Mutating a nanobody at its interface with EutN

The target is the ethanolamine utilization protein EutN, from a bacterium of the Terrabacteria group. The site consists mainly of strands, notably one near the C-terminus, together with the N-terminal methionine and nearby loops.

Target sequence: MIIAKVVGSIVATTKAEKLTGKKLLIVTPLDMKSIEEDGKPLVAIDTVGSGIGEVVLVVSGSSARQTEATTGVPVDAAIVGIVDQIEIQGNLTFSKGGS

Starting nanobody sequence: QVQLVESGGGLVQAGGSLRLSCAASGRISSDSIMGWYRQAPGKQRELVAAITSGGITEYGDFVKGRFTISRGNAKNTVYLQMNSLSVEDTAVYYCAAMDPRYDGGRPIPGRYTIYWGQGTQVTVSS

In silico complex, binder last:
Amino acid sequence: MIIAKVVGSIVATTKAEKLTGKKLLIVTPLDMKSIEEDGKPLVAIDTVGSGIGEVVLVVSGSSARQTEATTGVPVDAAIVGIVDQIEIQGNLTFSKGGS
Amino acid sequence: QVQLVESGGGLVQAGGSLRLSCAASGRISSDSIMGWYRQAPGKQRELVAAITSGGITEYGDFVKGRFTISRGNAKNTVYLQMNSLSVEDTAVYYCAAMDPRYDGGRPIPGRYTIYWGQGTQVTVSS
Repeated sequence: MIIAKVVGSIVATTKAEKLTGKKLLIVTPLDMKSIEEDGKPLVAIDTVGSGIGEVVLVVSGSSARQTEATTGVPVDAAIVGIVDQIEIQGNLTFSKGGS
Repeated sequence: QVQLVESGGGLVQAGGSLRLSCAASGRISSDSIMGWYRQAPGKQRELVAAITSGGITEYGDFVKGRFTISRGNAKNTVYLQMNSLSVEDTAVYYCAAMDPRYDGGRPIPGRYTIYWGQGTQVTVSS
């Protein structure tokens, strides 16, 4: 499981998208502590209704197929949550929308 | 306020075993996802293991059956049993909890706060 930022979507319909009724989004991996970009973009199926610019939780491999929305679907990565906050040792280091 | 406290790190010989523990102080939901990540010097932080409240597990590819994640009965504690350790397992091991976001005492589906521990050093000598 990694965190990533949603940076785009795929407009073309794919077999996985048709089977689940969910969108395919382009996400860029982030370092879970610093929230800096930390890897190459990948395609993930969106199970939670995330949007561009949001920080999301992404599962891959067999775990991507074990969500309620992806069970039995041939996908390699899935968005399973939206990250609103990150705390390290009781200190808030990330908050969606800022404060 | 939630703090994650790791324990069980240290020095071990190759082929040996360690058991890491992580306890949350403060309130986390029984629906949280807990896990372990590691970072070796000069490398990216990588997933070691994660476990849902329902007991569904995910492991990093490098684990290859050597490590087992488990969750305590109260679901605020997670363990990592590490067997057959090699020098390549030397890293700082971090506990993480992905807790559902609450609004008015109700969880918001699909929304999370991520908590990180301070990390514990695991060093494997040859």

Residues are numbered sequentially along each chain, without an antibody numbering scheme, and all mutations are in the binder. Every structure and outcome described here is computed rather than measured.

In the starting model, binder residues G110, Y112 and I114 of CDR3, followed by framework W116, form backbone hydrogen bonds along the target from I82 to Q89, much as neighbouring strands pair in a sheet. Elsewhere, binder I33, Y37 and E58 gather around target M1.

Step 1. I33->L in CDR1 is combined with Y115->G in CDR3, and the predicted binding outlook is strongly negative. Binder I33 originally rests on target M1, and binder Y115 on target E87, but the variant cannot be placed reliably on the target. Glycine may make the paired segment too flexible, although the two mutations cannot be judged separately.

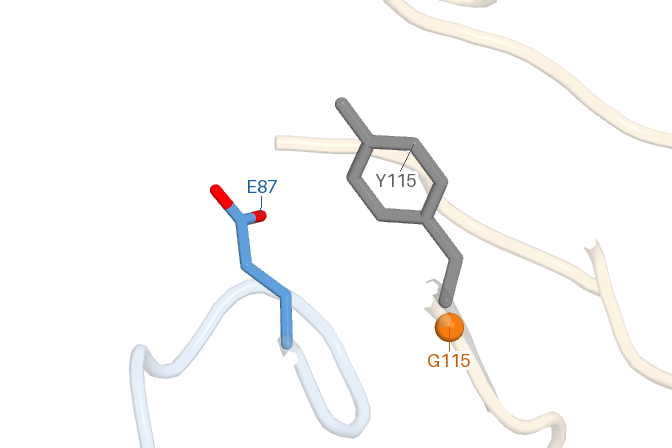
Y115->G near target E87, with the variant overlaid on the earlier pose; old side chains are gray, new ones orange and target residues blue. Throughout, dashed lines are the polar contacts of just the one model drawn; a bond that most other predictions lack is treated as absent in the text.

Step 2. The Y112->W and I114->M variant shows much poorer predicted binding. In the starting CDR3, Y112 lies against target L57 and G81, and I114 against target V83 and I86; with the mutations, no dependable complex emerges. Both replacements are hydrophobic, which suggests that shape matters at one or both positions.

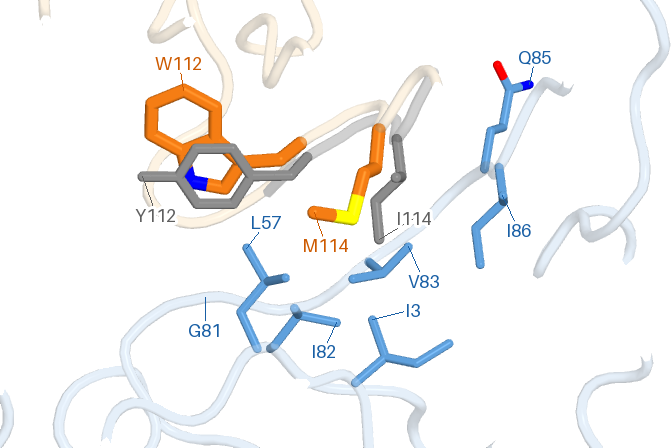
Y112->W and I114->M, with target L57, G81, V83 and I86.

Step 3. What R111->W in CDR3 is predicted to do to binding is weaken it greatly. The arginine contacts target I82 and forms a salt bridge with target D84, whereas the tryptophan variant has no well-defined binding mode. The bulky indole may fit poorly while also giving up the polar link to D84.

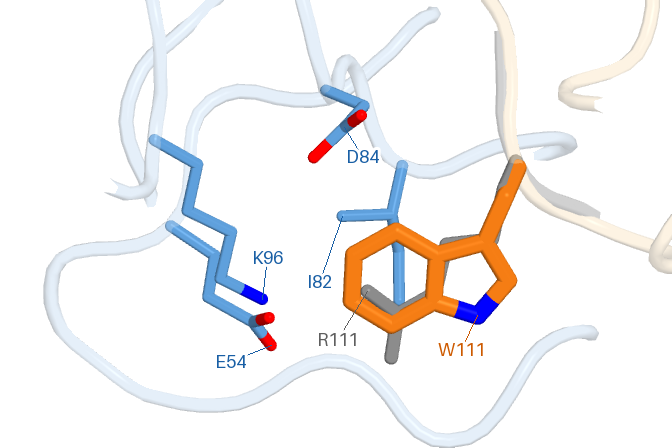
R111->W, with target E54, I82, D84 and K96.

Step 4. For R111->H, at the same position, the predicted binding outlook is positive. Histidine keeps the packing against target I82 and D84 and replaces the salt bridge with a hydrogen bond to D84. The arginine's close approach to the like charge of target K96 disappears. A compact, largely neutral ring plausibly satisfies the aspartate without repelling the lysine. This mutation is carried forward.

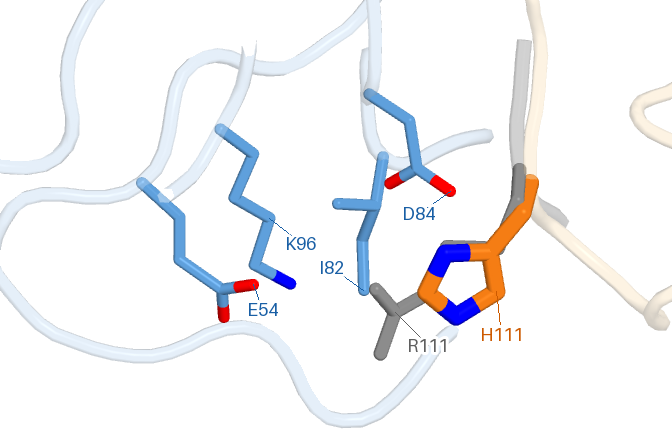
R111->H, with target E54, I82, D84 and K96.

Step 5. The G110->L and Y115->W variant, altered twice in CDR3, shows poorer predicted binding than the best design so far. Binder L110 retains the backbone hydrogen bond to target I82 and reaches target V48, while binder W115 lies on target E87 as the tyrosine does. These contacts do not explain the decline, and neither mutation is kept.

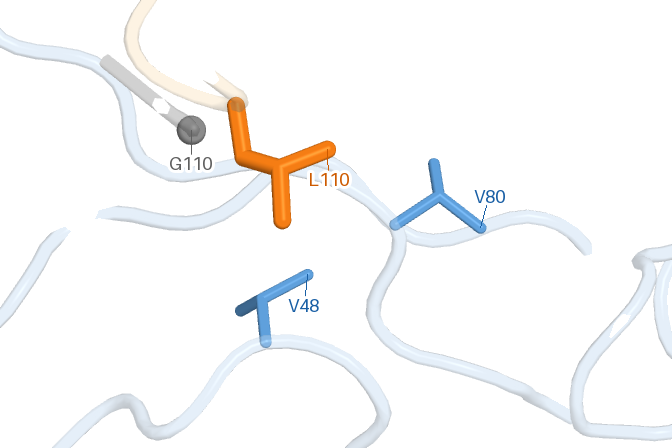
G110->L, with target V48 and V80.

Step 6. What G110->A and Y112->I in CDR3 are expected to do to binding is strengthen it. The alanine adds a methyl group against target V48. The isoleucine keeps the contact with target L57 and exchanges target G81 for V83, and both positions retain their backbone hydrogen bonds. A branched, strand-favoring side chain may suit this aliphatic patch, but the gain belongs to the pair. Both mutations join H111 in the best design so far.

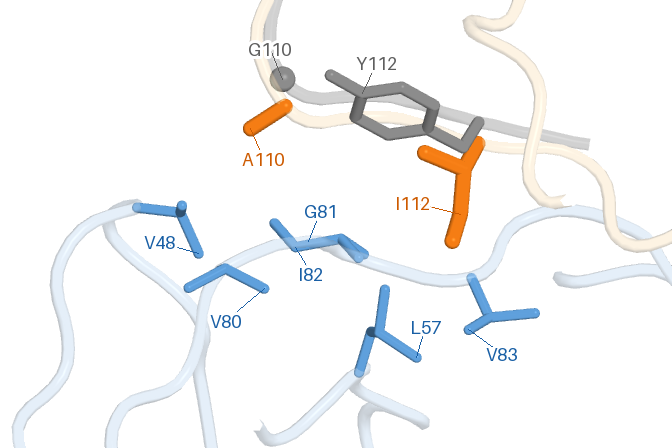
Y112->I and G110->A, with target V48, L57, G81 and V83.

Step 7. With E58->A in CDR2 and I114->V in CDR3, the computed outlook for binding is strongly negative. Beforehand, binder E58 touches target M1 and hydrogen bonds to its backbone, and binder I114 meets target V83 and I86; afterwards, the binder's placement is uncertain. Alanine cannot make that side-chain bond and valine fills less space, so either loss could contribute.

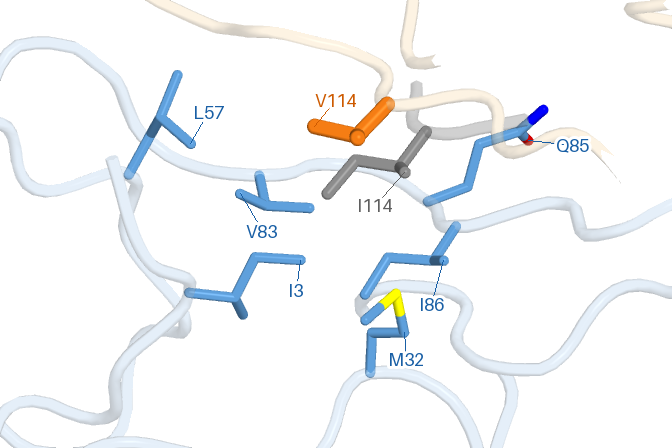
I114->V, with target I3, M32, L57, V83 and I86.

Step 8. The T113->K variant shows essentially unchanged predicted binding. This CDR3 threonine contacts target Q85, whereas lysine also hydrogen bonds to it and extends to form a salt bridge with target E87. Binder R45 additionally gains contact with target M32. The cost of desolvating and ordering a long charged side chain may offset the new bonds. The mutation is not adopted at this step.

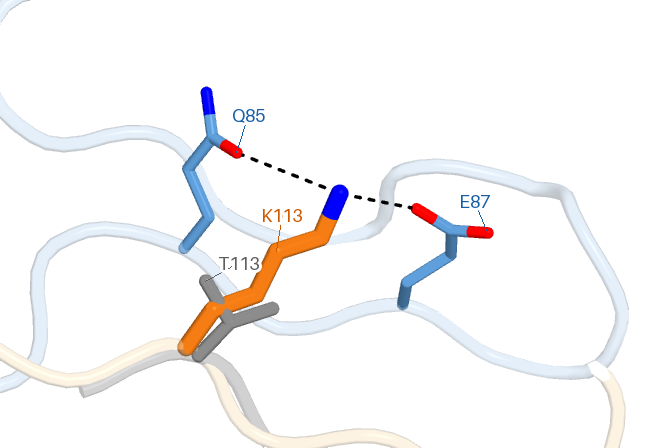
T113->K, with target Q85 and E87.

Step 9. The modelled effect of R101->Q and T113->H, both in CDR3, is to weaken binding. Binder R101 forms a salt bridge with target D84, while glutamine makes no consistent contact with the target. Binder H113 touches target D84 as well as Q85. The lost charge pair is a plausible cause, though the histidine may share responsibility.

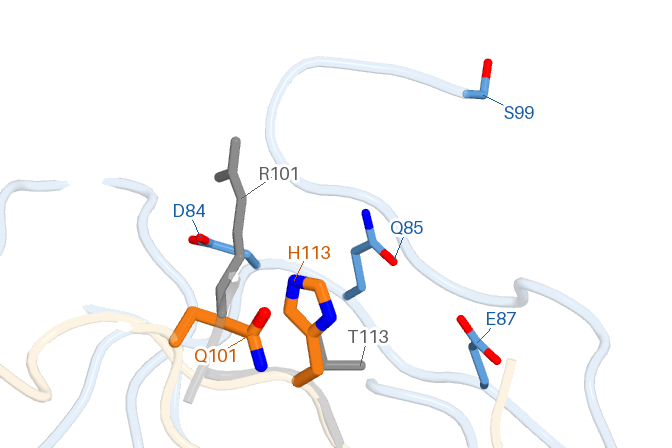
T113->H and R101->Q, with target D84, Q85 and E87.

Step 10. For Y115->T in CDR3, the predicted binding outlook is about neutral. Tyrosine lies against target E87, which threonine only grazes. The aromatic contact therefore seems to contribute little, or threonine's preference for strands makes up for it. The best design so far keeps its tyrosine.

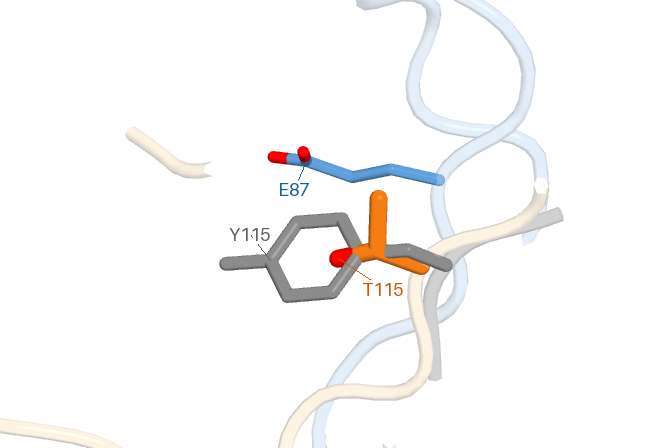
Y115->T, with target E87.

Step 11. The variant with I33->P in CDR1 and T113->K in CDR3 shows better predicted binding. Proline rests on target M1 as isoleucine does, and lysine keeps the contact with target Q85 while adding the salt bridge to E87. Binder E58 also gains a hydrogen bond to target S60. Since the lysine alone is neutral in step 8, the gain appears to need the proline, alone or together with the lysine, perhaps because it stiffens the binder near target M1. Both mutations are carried forward.

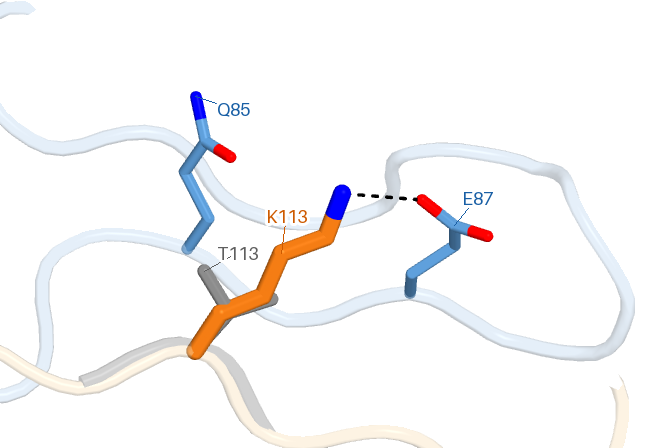
T113->K, with target Q85 and E87.

Step 12. What E58->H in CDR2 is predicted to do to binding is weaken it. The glutamate's hydrogen bonds to target S60 and the M1 backbone give way to packing and a hydrogen bond with target S63, in a helix. Binder P33 and A50 both lose contact with target M1, although binder K113 gains a hydrogen bond to target Q85. The glutamate thus seems to help seat the target's N-terminus against several binder residues.

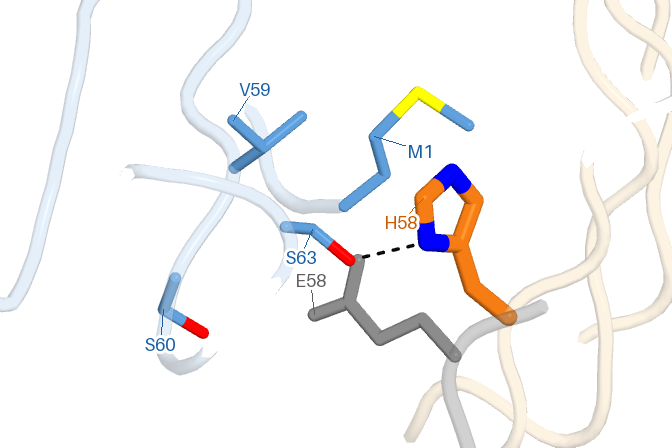
E58->H, with target M1, V59, S60 and S63.

Step 13. With R101->K and I114->Y in CDR3, the predicted outlook is strongly negative. In the best design so far, binder R101 contacts target D84 and Q85, and binder I114 contacts target V83 and I86. The variant yields no trustworthy arrangement for comparison. Lysine preserves the positive charge, so crowding by the tyrosine ring is the likelier explanation, though it is not tested alone.

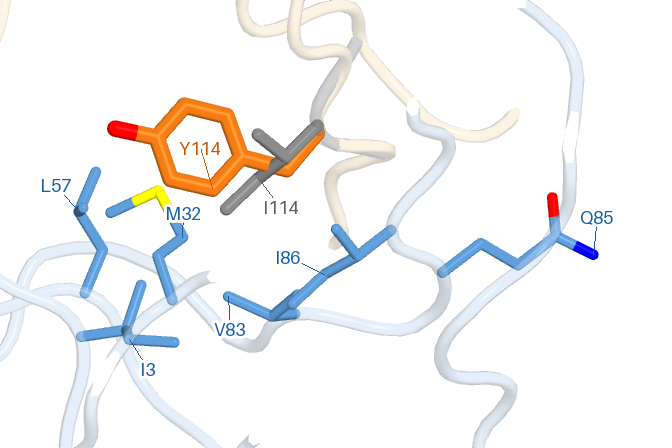
I114->Y, with target I3, M32, L57, V83 and I86.

Step 14. The R101->I and A110->L variant shows much poorer computed binding. In CDR3, I101 still touches target D84 and Q85 but cannot form the salt bridge, and L110 keeps the alanine's contacts with target V48 and I82. The result echoes steps 5 and 9, suggesting a cost to bulk at binder position 110, to losing the charge at 101, or to both.

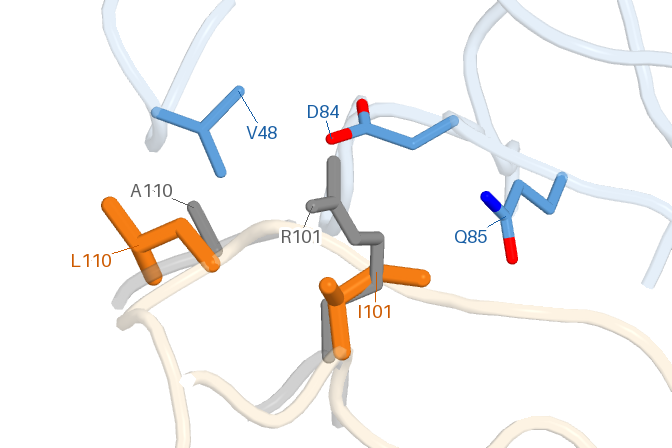
A110->L and R101->I, with target V48, D84 and Q85.

Step 15. The expected effect of K113->R and I114->N in CDR3 is to weaken binding sharply. The modelled complex is too uncertain for its contacts to be read. Arginine could in principle maintain the lysine's salt bridge with target E87, whereas asparagine would put a polar amide where isoleucine meets target V83 and I86. That mismatch is the more probable cause.

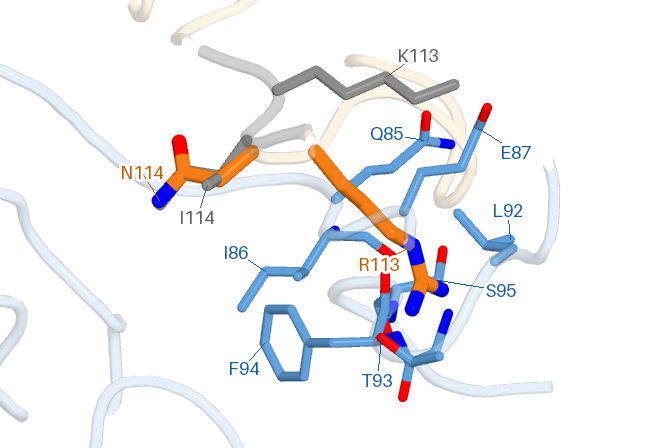
I114->N and K113->R, with the variant overlaid on the earlier pose, near target Q85, I86 and E87.

Step 16. For E58->V in CDR2 with A110->F in CDR3, the predicted binding outlook is strongly negative. Valine loses the glutamate's bonds to target M1 and S60 and finds no lasting partner, while phenylalanine retains the contacts with target V48 and I82. Binder P33 and A50 part from target M1, which now touches binder L47, and binder I114 loses target I86. Both regions of the interface appear disturbed, and either mutation may contribute.

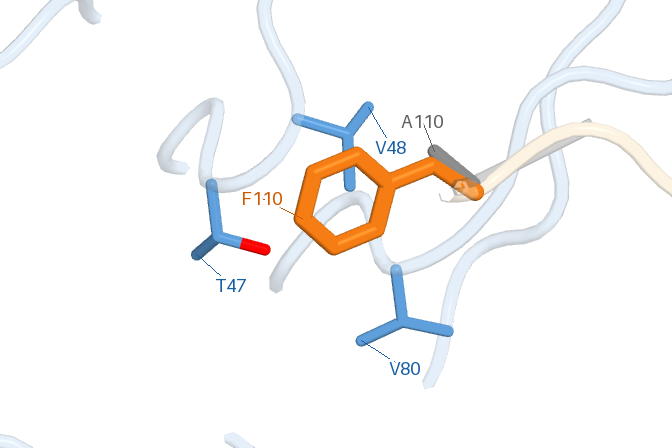
A110->F, with target T47, V48 and V80.

Step 17. The I114->K variant shows much poorer predicted binding. With this CDR3 isoleucine no longer available to target V83 and I86, the nanobody has no reliable position on the target, plausibly because a charge is costly to bury against nonpolar side chains. Here position 114 is changed alone, which supports the suspicion that it contributes to the losses in steps 2, 7, 13 and 15.

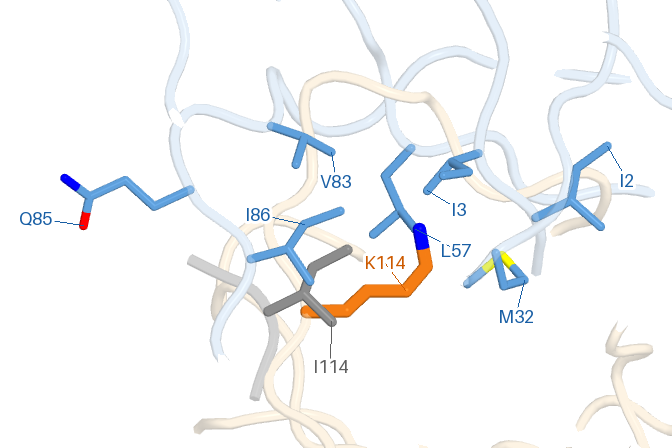
I114->K, with the variant overlaid on the earlier pose, near target I3, M32, L57, V83 and I86.

The best design overall is that of step 11, carrying I33->P, G110->A, R111->H, Y112->I and T113->K. Its predicted binding is far better than that of the starting nanobody, and its interface is modelled with moderate confidence.

Final nanobody sequence: QVQLVESGGGLVQAGGSLRLSCAASGRISSDSPMGWYRQAPGKQRELVAAITSGGITEYGDFVKGRFTISRGNAKNTVYLQMNSLSVEDTAVYYCAAMDPRYDGGRPIPAHIKIYWGQGTQVTVSS

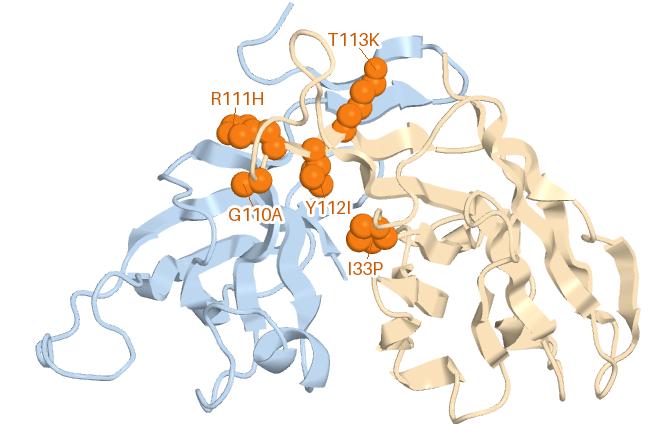
The whole final complex, with the target pale blue, the binder pale orange and the side chains that differ from the start as orange spheres.

The predictions favor a binder that pairs its backbone with target I82 to Q89, through positions 110, 112, 114 and 116, and presents closely fitting nonpolar side chains along that stretch. Alanine at 110 and isoleucine at 112, favored as a pair, cover target V48, L57 and V83. Isoleucine at 114 meets target V83 and I86, and binder W116, which is never varied, lies against target M32 and I88.

Around these, the predictions favor polar partners for the target's acidic residues: binder R101 and H111 for target D84, and binder K113 for target E87, although that lysine brings no clear gain alone. At target M1, they favor glutamate at binder position 58 and, in company with K113, proline at 33. Binder position 115 accepts tyrosine or threonine about equally.

The change most consistently disfavored is replacement of binder I114, since every variant lacking it fares far worse in the models, though only lysine is tested alone. The predictions also argue against tryptophan at 111 and the loss of glutamate at 58 and, on the weaker evidence of paired mutations, against bulky residues at 110, uncharged residues at 101 and glycine at 115.